# Gripping a proline-rich loop with an antibody

How do you hold a loop made largely of prolines and glycines? Proline has no backbone NH to donate and glycine has no side chain, so a binder must work with small nonpolar surfaces, backbone carbonyls and the occasional acid. That is the problem at this site on a bacterial glyoxalase/fosfomycin resistance/dioxygenase domain-containing protein, where such a loop lies beside strands bearing aromatic residues and methionines.

Target sequence: MKIVTSLSFKGECRAAFDFYAQVLGGKVTAAYPFGEGPPDMPVDPKYKDWLMHAWLEVGDQAIMGADLPPEFAPNIDKPKNGFDVTYHTDDPAEARRVFDALSDGGKVGTPFAETFWSPGYGNLTDKFGIPWMINTTPKQA

Starting antibody Fv: VH: QVQLVQSGAEVKKPGASVKVSCKASGYTFTDSVSHWVRQAPGQGLEWMGRIYVDDSVTKYAPRLQDRVTMTRDTSTSTVYMELSSLRSEDTAVYYCASIYKNRFYWGQGTTVTVSS VL: DVVMTQSPLSLPVTLGQPASISCKSSQSDFFLDRYKLFNWFQQRPGQSPRRLIYQVSKRAPGVPDRFSGSGSGTDFTLKISRVEAEDVGVYYCLQSNYLFDLFGQGTRLEIK

This is the structural model for those sequences.
């Protein structure tokens, strides 16, 4: 069994996933534009370069993504909320690096800093509107 | 009025190749996707592949991909399907079909007979 | 390997009675599911196929309202509410995949 987060975009999926691959040290292993998909799709041809599906692998984990034409996602323009993608690492320097990279062009919520329960924690919304939490976990003894 | 007119019947020997044409009219050819579907005598429909007319991208049925080639010529509004290394089991009626603005149009069919 | 299974393969029906044809896919692209890329085709004797139903349940232009489609996931159904003599022929389901399309084996509808 596997649970994978799926992120939705309005034409930015390719750029977002290339960015996440660079920041997280992953690889985009699938990127399926509408223009190469089944031809009888009820999707305006202007979206031919939008991704109907994308798959990002990070280690043994993955994130899915897609671009959703407005007629299939009437709320796509609303701010994404009610969830976070959370990056955990036991290396505070790696956590800060990822936080700073993801926050570039975005909006910091909680600034990255030591807390009473973490050597480094912060949250942000990235430039593609995805909310993240970045957390440093204690190393196992 | 949309029309798809296919080339005439062919008789071929095993090992030869056949190239079937499908001339389109009555719509914007470059906005369409063309399929090729065949039907052996007494058998069901078998999808062979599709070609996106604007950029020539193709998708082929896995069991035919080593032998089938689809091309198009925008100056004549014609798509082509070529099947190589013909065998007797390739005897069939070959249909082109075009999808334009979410409507599915079919050619009249081309009979290809492969016999020794 | 993706397999499309139609049932029944042969369907004798009395004029005026309903008919139902089932099609099951062994798998589909989950990311294409929202686009409902499932079709039914009719091939009358000696003719090219024609599309009856697209997007699971929408009738193609000119198709009588006695034809209806339904289904979701991997299970799909074509229904004819009242079979007429002109409905004789072979019916095929078609499911689209990102890489290829796949027809079912066909269901031969006959008047008994």
């Amino acid at each position: 069994m596997k649970i994978v987060t799926s992120l939705s975009f309005k034409g930015e999926c390719r750029a977002a996933f290339d960015f996440y691959a660079q920041v997280l040290g992953g690889k985009v292993t699938a990127a399926y534009p509408f223009g190469e998909g089944p031809p009888d799709m009820p999707v305006d041809p202007k979206y031919k370069d939008w991704l109907m599906h994308a798959w990002l692998e990070v280690g043994d984990q993955a994130i899915m993504g897609a671009d959703l034409p407005p007629e299939f996602a009437p709320n796509i323009d609303k701010p994404k909320n009610g969830f976070d993608v959370t990056y955990h690492t036991d290396d505070p320097a790696e956590a800060r690096r990822v936080f700073d990279a993801l926050s570039d062009g975005g909006k910091v919520g909680t600034p990255f800093a030591e807390t009473f329960w973490s050597p480094g924690y912060g949250n942000l919304t990235d430039k593609f509107g995805i909310p993240w939490m970045i957390n440093t976990t204690p190393k196992q003894a | 009025q949309v029309q798809l007119v296919q080339s005439g019947a062919e008789v071929k020997k095993p090992g030869a190749s056949v190239k079937v044409s499908c001339k389109a009219s009555g719509y914007t050819f470059t906005d369409s996707v063309s399929h090729w579907v065949r039907q052996a005598p007494g058998q069901g429909l078998e999808w062979m592949g599709r070609i996106y007319v604007d950029d020539s991208v193709t998708k082929y049925a896995p069991r035919l991909q080593d032998r089938v080639t689809m091309t198009r010529d925008t100056s004549t509004s014609t798509v082509y399907m070529e099947l190589s290394s013909l065998r007797s089991e390739d005897t069939a009626v070959y249909y082109c079909a075009s999808i334009y603005k979410n409507r599915f149009y079919w050619g009249q069919g081309t009979t290809v007979t492969v016999s020794s | 390997d993706v397999v499309m299974t139609q049932s029944p393969l042969s369907l004798p029906v009395t004029l005026g009675q309903p008919a139902s044809i089932s099609c099951k896919s062994s798998q589909s692209d989950f990311f294409l599911d929202r686009y409902k890329l499932f079709n039914w085709f009719q091939q009358r004797p000696g003719q090219s196929p024609r599309r009856l139903i697209y997007q699971v349940s929408k009738r193609a232009p000119g198709v009588p309202d006695r034809f209806s489609g339904s289904g979701s996931g991997t299970d799909f159904t074509l229904k004819i509410s009242r079979v007429e003599a002109e409905d004789v022929g072979v019916y095929y389901c078609l499911q689209s995949n990102y890489l290829f399309d796949l027809f079912g084996q066909g269901t031969r509808l006959e008047i008994k």

All structures and effects on binding here come from computation, not experiment. H: and L: mark the antibody's heavy and light chains, each numbered sequentially, and unprefixed residues belong to the target. Each mutant is compared with the parent, the best design up to that point.

## The Glu36–Pro39 stretch and its neighbours

Problem: What happens when H:arginine 50, in CDR-H2, changes to lysine?

Solution: Predicted affinity falls sharply. H:Arg50 rests against Pro39, whereas the mutant has no reliable docked structure. Lysine keeps the charge, so arginine's reach or flat guanidinium group may be what matters.

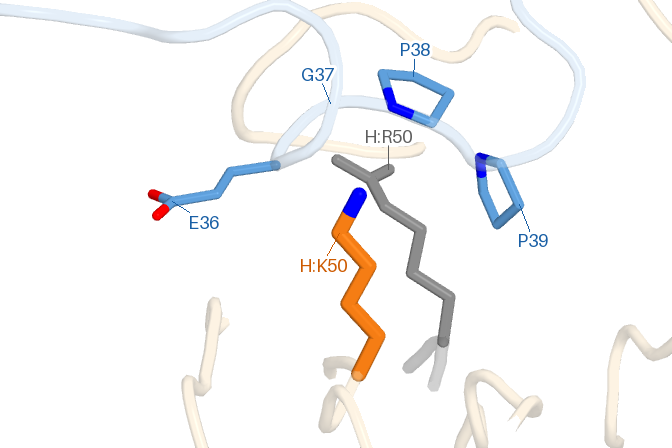
H:arginine 50 to lysine near Glu36 through Pro39, with the old side chain gray, the new one orange and target residues blue. Throughout, dashed lines are the polar contacts of just the one model drawn; the description keeps to bonds found in a majority of the models.

Problem: What does L:tyrosine 98 to phenylalanine do in CDR-L3?

Solution: The modelled interaction gets weaker. Both rings lie against Tyr32, Glu36, Gly37 and Met52, but the hydrogen bond to the Pro33 backbone disappears. The hydroxyl probably supplies something that packing cannot replace.

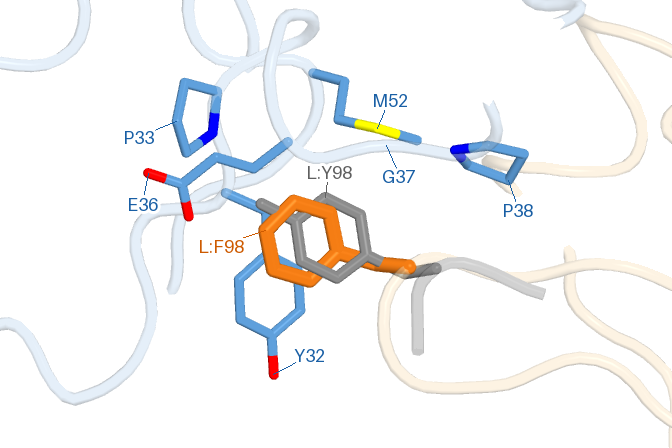
L:tyrosine 98 to phenylalanine, with Tyr32, Pro33, Glu36 and Met52.

Problem: What if that substitution joins H:tyrosine 52 to aspartate, L:phenylalanine 30 to isoleucine and L:leucine 32 to isoleucine?

Solution: The combination is predicted to impair binding severely, and its placement is uncertain. In the parent, H:Tyr52 hydrogen-bonds to the backbone of Glu36 and Gly37, L:Phe30 covers His53 and Met64, and L:Leu32 meets Pro38, Met41 and Met52. Aspartate might repel Glu36, but the blame cannot be apportioned.

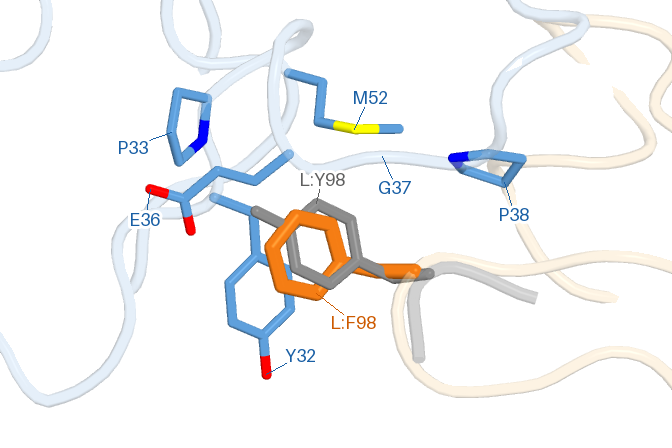
L:tyrosine 98 to phenylalanine in the combined mutant, near Tyr32, Pro33 and Glu36.

## The strands and the loop's flanks

Problem: How does L:phenylalanine 30 to glycine, in CDR-L1, fare?

Solution: It is predicted to be deleterious. Glycine keeps no lasting hold on His53 or Met64, and neighbouring L:Phe31 loses Met52. This patch apparently favors a sizeable side chain.

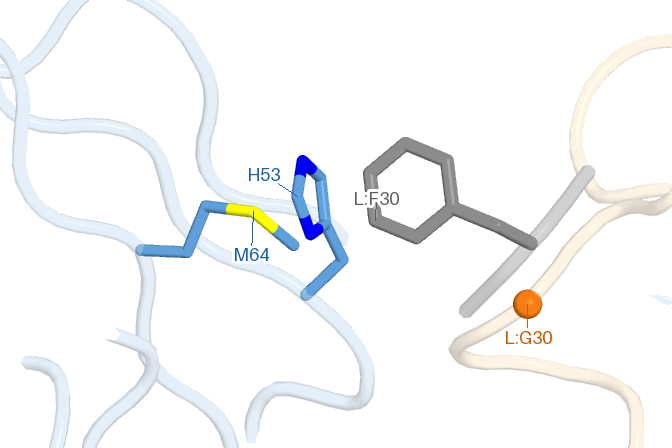
L:phenylalanine 30 to glycine, beside His53 and Met64.

Problem: What follows from H:tyrosine 52 to leucine, H:asparagine 102 to serine, L:tyrosine 35 to arginine and L:tyrosine 98 to arginine?

Solution: Predicted affinity falls steeply, leaving no trustworthy model of the complex. H:Asn102 only grazes Asp40 in the parent, but L:Tyr35 nestles among Phe34, Met41, Pro42, Val43 and Phe72. Losing three interface rings and putting charge into that greasy cluster could both contribute.

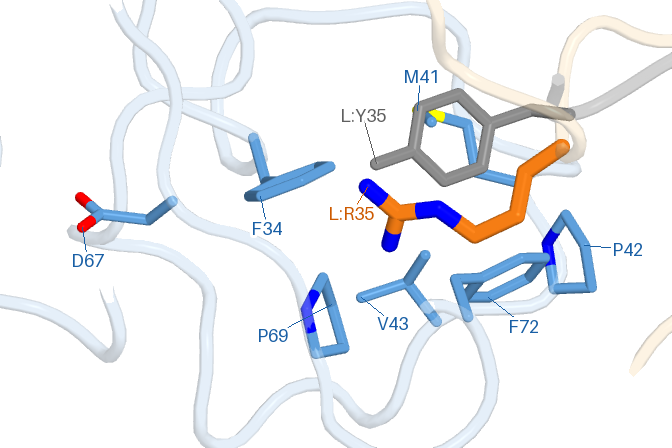
L:tyrosine 35 to arginine, overlaid on the parent's pose near Phe34, Met41, Val43 and Phe72.

Problem: What about H:arginine 50 to proline, H:tyrosine 52 to histidine, L:leucine 32 to glutamate and L:asparagine 39 to isoleucine?

Solution: This set is predicted to be very harmful, with no dependable binding mode. Isoleucine cannot reproduce L:Asn39's hydrogen bond to Asp40, glutamate brings charge to a nonpolar contact, and proline may distort CDR-H2. None is tested alone.

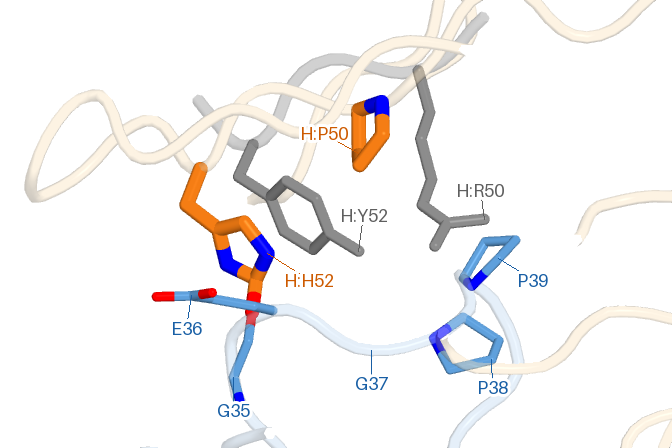
H:tyrosine 52 to histidine and H:arginine 50 to proline, along Gly35 through Pro39.

## CDR-L1 and the turn at Asp40

Problem: What is the effect of L:lysine 36 to alanine?

Solution: Predicted affinity rises, and this mutant becomes the parent. Neither side chain consistently touches the target, so contacts do not explain the gain.

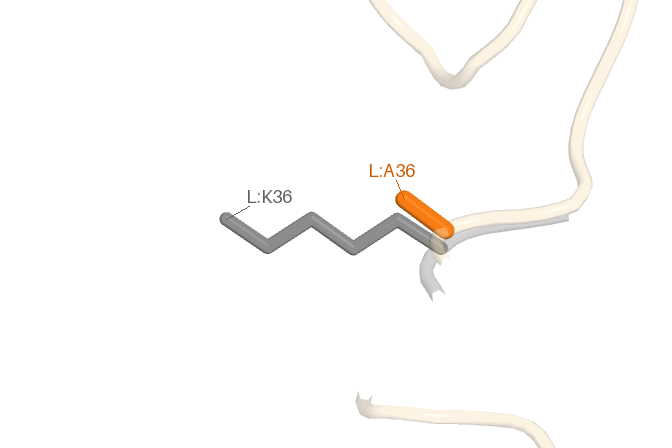
L:lysine 36 to alanine, with no target residue close enough to draw.

Problem: And L:tyrosine 35 to tryptophan?

Solution: It is predicted to be neutral, so tyrosine stays. Tryptophan keeps Met41 and reaches Met52 but leaves the rest of the nonpolar cluster. Elsewhere, L:Gln55 gains a hydrogen bond to the Asp40 backbone while H:Lys59 loses a salt bridge to Glu36. The gains and losses may cancel.

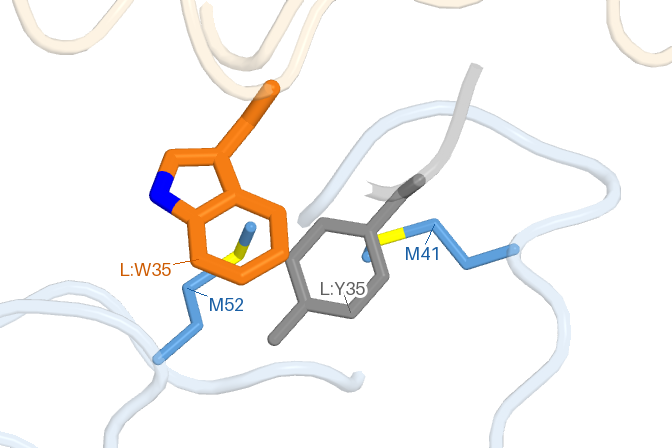
L:tyrosine 35 to tryptophan near Met41 and Met52, with the parent overlaid on the new pose.

Problem: How do H:valine 33 to tyrosine, L:leucine 37 to valine and L:asparagine 97 to arginine behave together?

Solution: The modelled interaction gets stronger, and all three enter the parent. In CDR-H1, H:Tyr33 retains valine's contact with Pro39 and extends to Asp40, forming a hydrogen bond. L:Val37 preserves leucine's contacts with Pro38, Asp40 and Met41, while L:Arg97, like asparagine, only brushes Pro38. L:Gln55 also bonds to the Asp40 backbone. Better engagement of Asp40 may help, though no substitution is isolated.

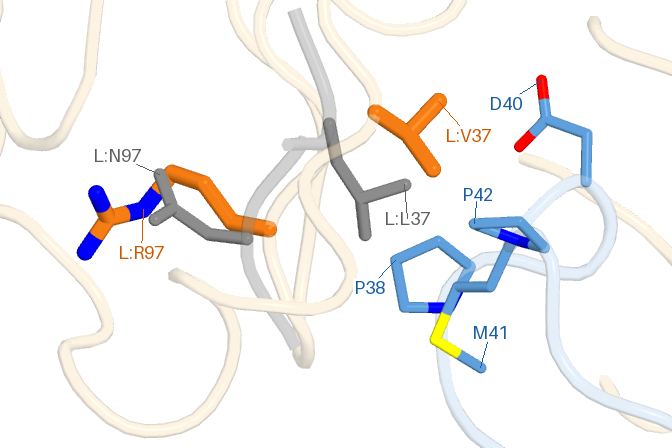
L:leucine 37 to valine and L:asparagine 97 to arginine, near Pro38, Asp40 and Met41.

## The surface around Tyr32 and His53

Problem: What comes of H:threonine 58 to isoleucine, L:phenylalanine 31 to tyrosine, L:arginine 97 back to asparagine and L:leucine 99 to phenylalanine?

Solution: The group is predicted to improve binding and is carried forward. L:Phe99 packs against Tyr32, which leucine only skims, and L:Tyr31 keeps the old ring's contacts with Tyr32, Met52 and His53. Position H:58 stays off the target and L:97 remains marginal. H:Arg50 gains a hydrogen bond to the Gly37 backbone, while H:Tyr33 loses its bond to Asp40. Fuller coverage of Tyr32 is one plausible contribution to a shared result.

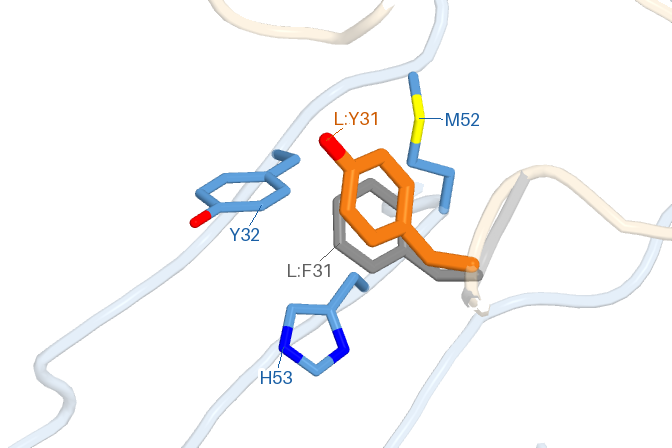
L:phenylalanine 31 to tyrosine, against Tyr32, Met52 and His53.

Problem: What does L:phenylalanine 30 to tyrosine change?

Solution: It is predicted to be harmless but no better, and the parent keeps phenylalanine. Either ring covers His53 and Met64. Given the glycine result, the ring seems to count for more than the hydroxyl.

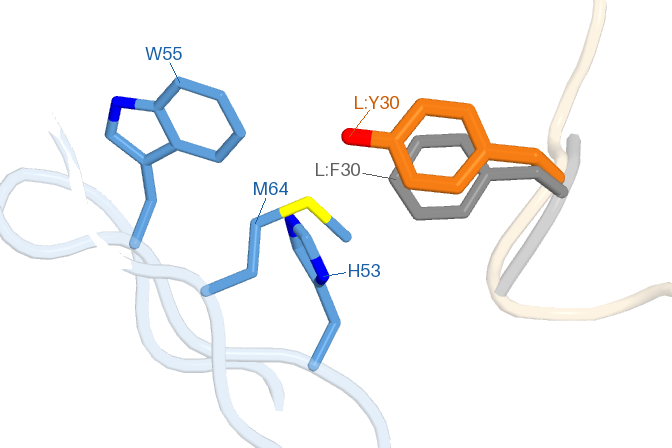
L:phenylalanine 30 to tyrosine, beside His53, Trp55 and Met64.

Problem: Next door, what does L:tyrosine 31 to aspartate do?

Solution: Predicted affinity falls a long way. Aspartate retains only His53, giving up Tyr32 and Met52, and L:Phe30 loses both its partners. A short, charged side chain seems poorly suited to a surface that accommodates phenylalanine or tyrosine.

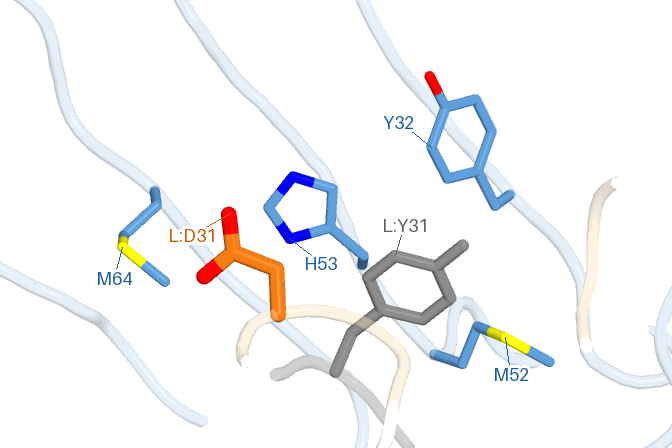
L:tyrosine 31 to aspartate, with Tyr32, Met52, His53 and Met64.

## Around Glu36 and Pro38

Problem: What results from H:tyrosine 52 to phenylalanine, H:valine 57 to aspartate and L:tyrosine 98 to isoleucine?

Solution: The modelled interaction gets much weaker. H:Tyr52 only grazes Gly35 in this parent, and phenylalanine makes no lasting contact. H:Asp57 abandons valine's contact with Glu36. L:Ile98 touches Tyr32, Gly37 and Met52 but lacks the hydrogen bond that tyrosine now makes to Glu36. H:Lys59's salt bridge also goes, so the loss of Glu36's partners is a likely collective cause.

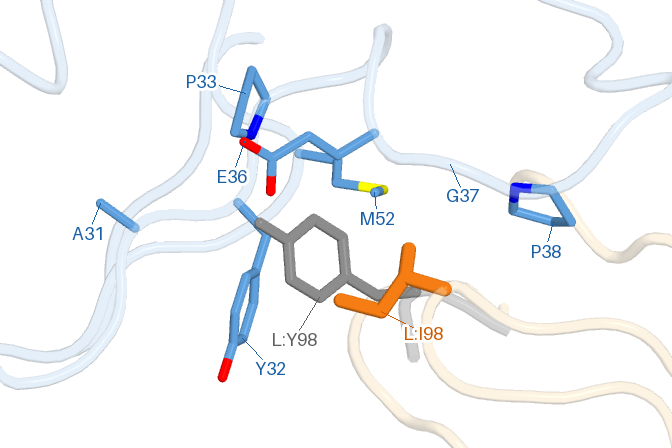
L:tyrosine 98 to isoleucine, near Tyr32, Glu36, Gly37 and Met52.

Problem: How about H:tyrosine 33 to tryptophan, H:tyrosine 52 to leucine, L:tyrosine 31 to methionine and L:phenylalanine 99 to leucine?

Solution: Together they are predicted to be strongly deleterious. H:Trp33 spreads from Pro39 to Glu36 and Gly37, and H:Leu52 stays peripheral. L:Met31 trades Tyr32 and Met52 for Met64, and L:Leu99 also lets go of Tyr32. The bonds from H:Arg50 to Gly37 and H:Lys59 to Glu36 vanish. These losses plausibly outweigh the added packing, though no single cause is established.

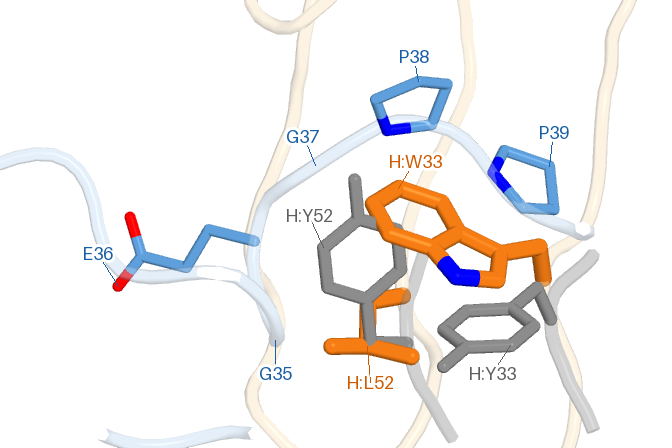
H:tyrosine 33 to tryptophan and H:tyrosine 52 to leucine, along Gly35 through Pro39.

Problem: What happens with L:serine 96 to asparagine, in CDR-L3?

Solution: It is predicted to impair binding. Both residues meet Pro38. H:Asn102 gains a hydrogen bond to Asp40, but the H:Arg50–Gly37 bond, the H:Lys59–Glu36 salt bridge and the L:Phe30–His53 contact are lost. The larger side chain may nudge the loop out of position.

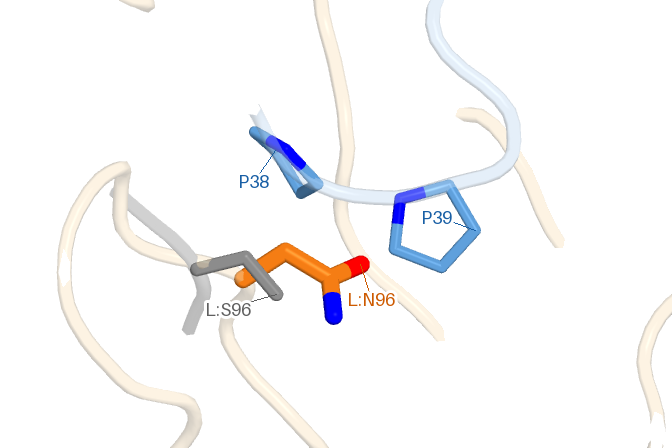
L:serine 96 to asparagine, beside Pro38 and Pro39.

## The whole interface

The best design adds H:Tyr33, H:Ile58, L:Tyr31, L:Ala36, L:Val37 and L:Phe99 to the starting antibody. Its predicted affinity is far higher, and its interface is modelled with confidence.

Final Fv: VH: QVQLVQSGAEVKKPGASVKVSCKASGYTFTDSYSHWVRQAPGQGLEWMGRIYVDDSVIKYAPRLQDRVTMTRDTSTSTVYMELSSLRSEDTAVYYCASIYKNRFYWGQGTTVTVSS VL: DVVMTQSPLSLPVTLGQPASISCKSSQSDFYLDRYAVFNWFQQRPGQSPRRLIYQVSKRAPGVPDRFSGSGSGTDFTLKISRVEAEDVGVYYCLQSNYFFDLFGQGTRLEIK

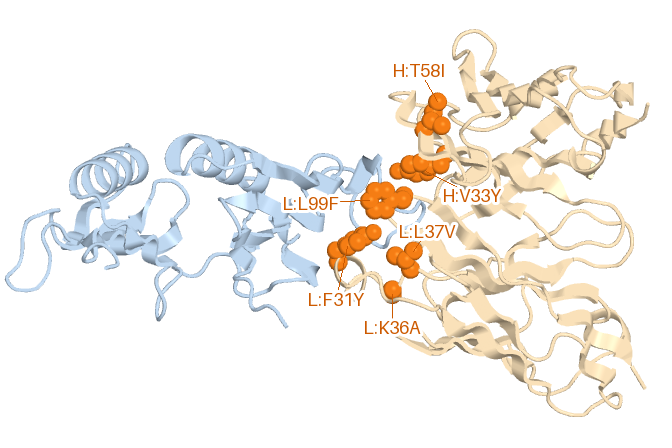
The final complex, with the target pale blue, the antibody pale orange and the changed side chains as orange spheres.

What does this target want? The predictions favor aromatic cover for its nonpolar surfaces: phenylalanine or tyrosine at L:30 over His53 and Met64, and a ring at L:31 over Tyr32, Met52 and His53. Tyrosine or tryptophan suits L:35 near Met41. The best design also sets L:Phe99 against Tyr32 and H:Tyr33 against Pro39, although their individual contributions are unresolved.

Along the loop, the models favor arginine at H:50 for Pro39 and the nearby backbone, a hydroxyl-bearing tyrosine at L:98, and a small serine at L:96 beside Pro38. Salt bridges from H:Lys59 to Glu36 and from framework L:Arg51 to Asp40 pair the acids. Off the contact surface, alanine is preferred to lysine at L:36.

The predictions argue against stripping the ring from L:30, placing an acid at L:31, exchanging H:Arg50 for lysine, removing the L:Tyr98 hydroxyl or enlarging L:Ser96. Replacing H:Tyr52 also calls for caution, though it is only ever changed alongside other residues.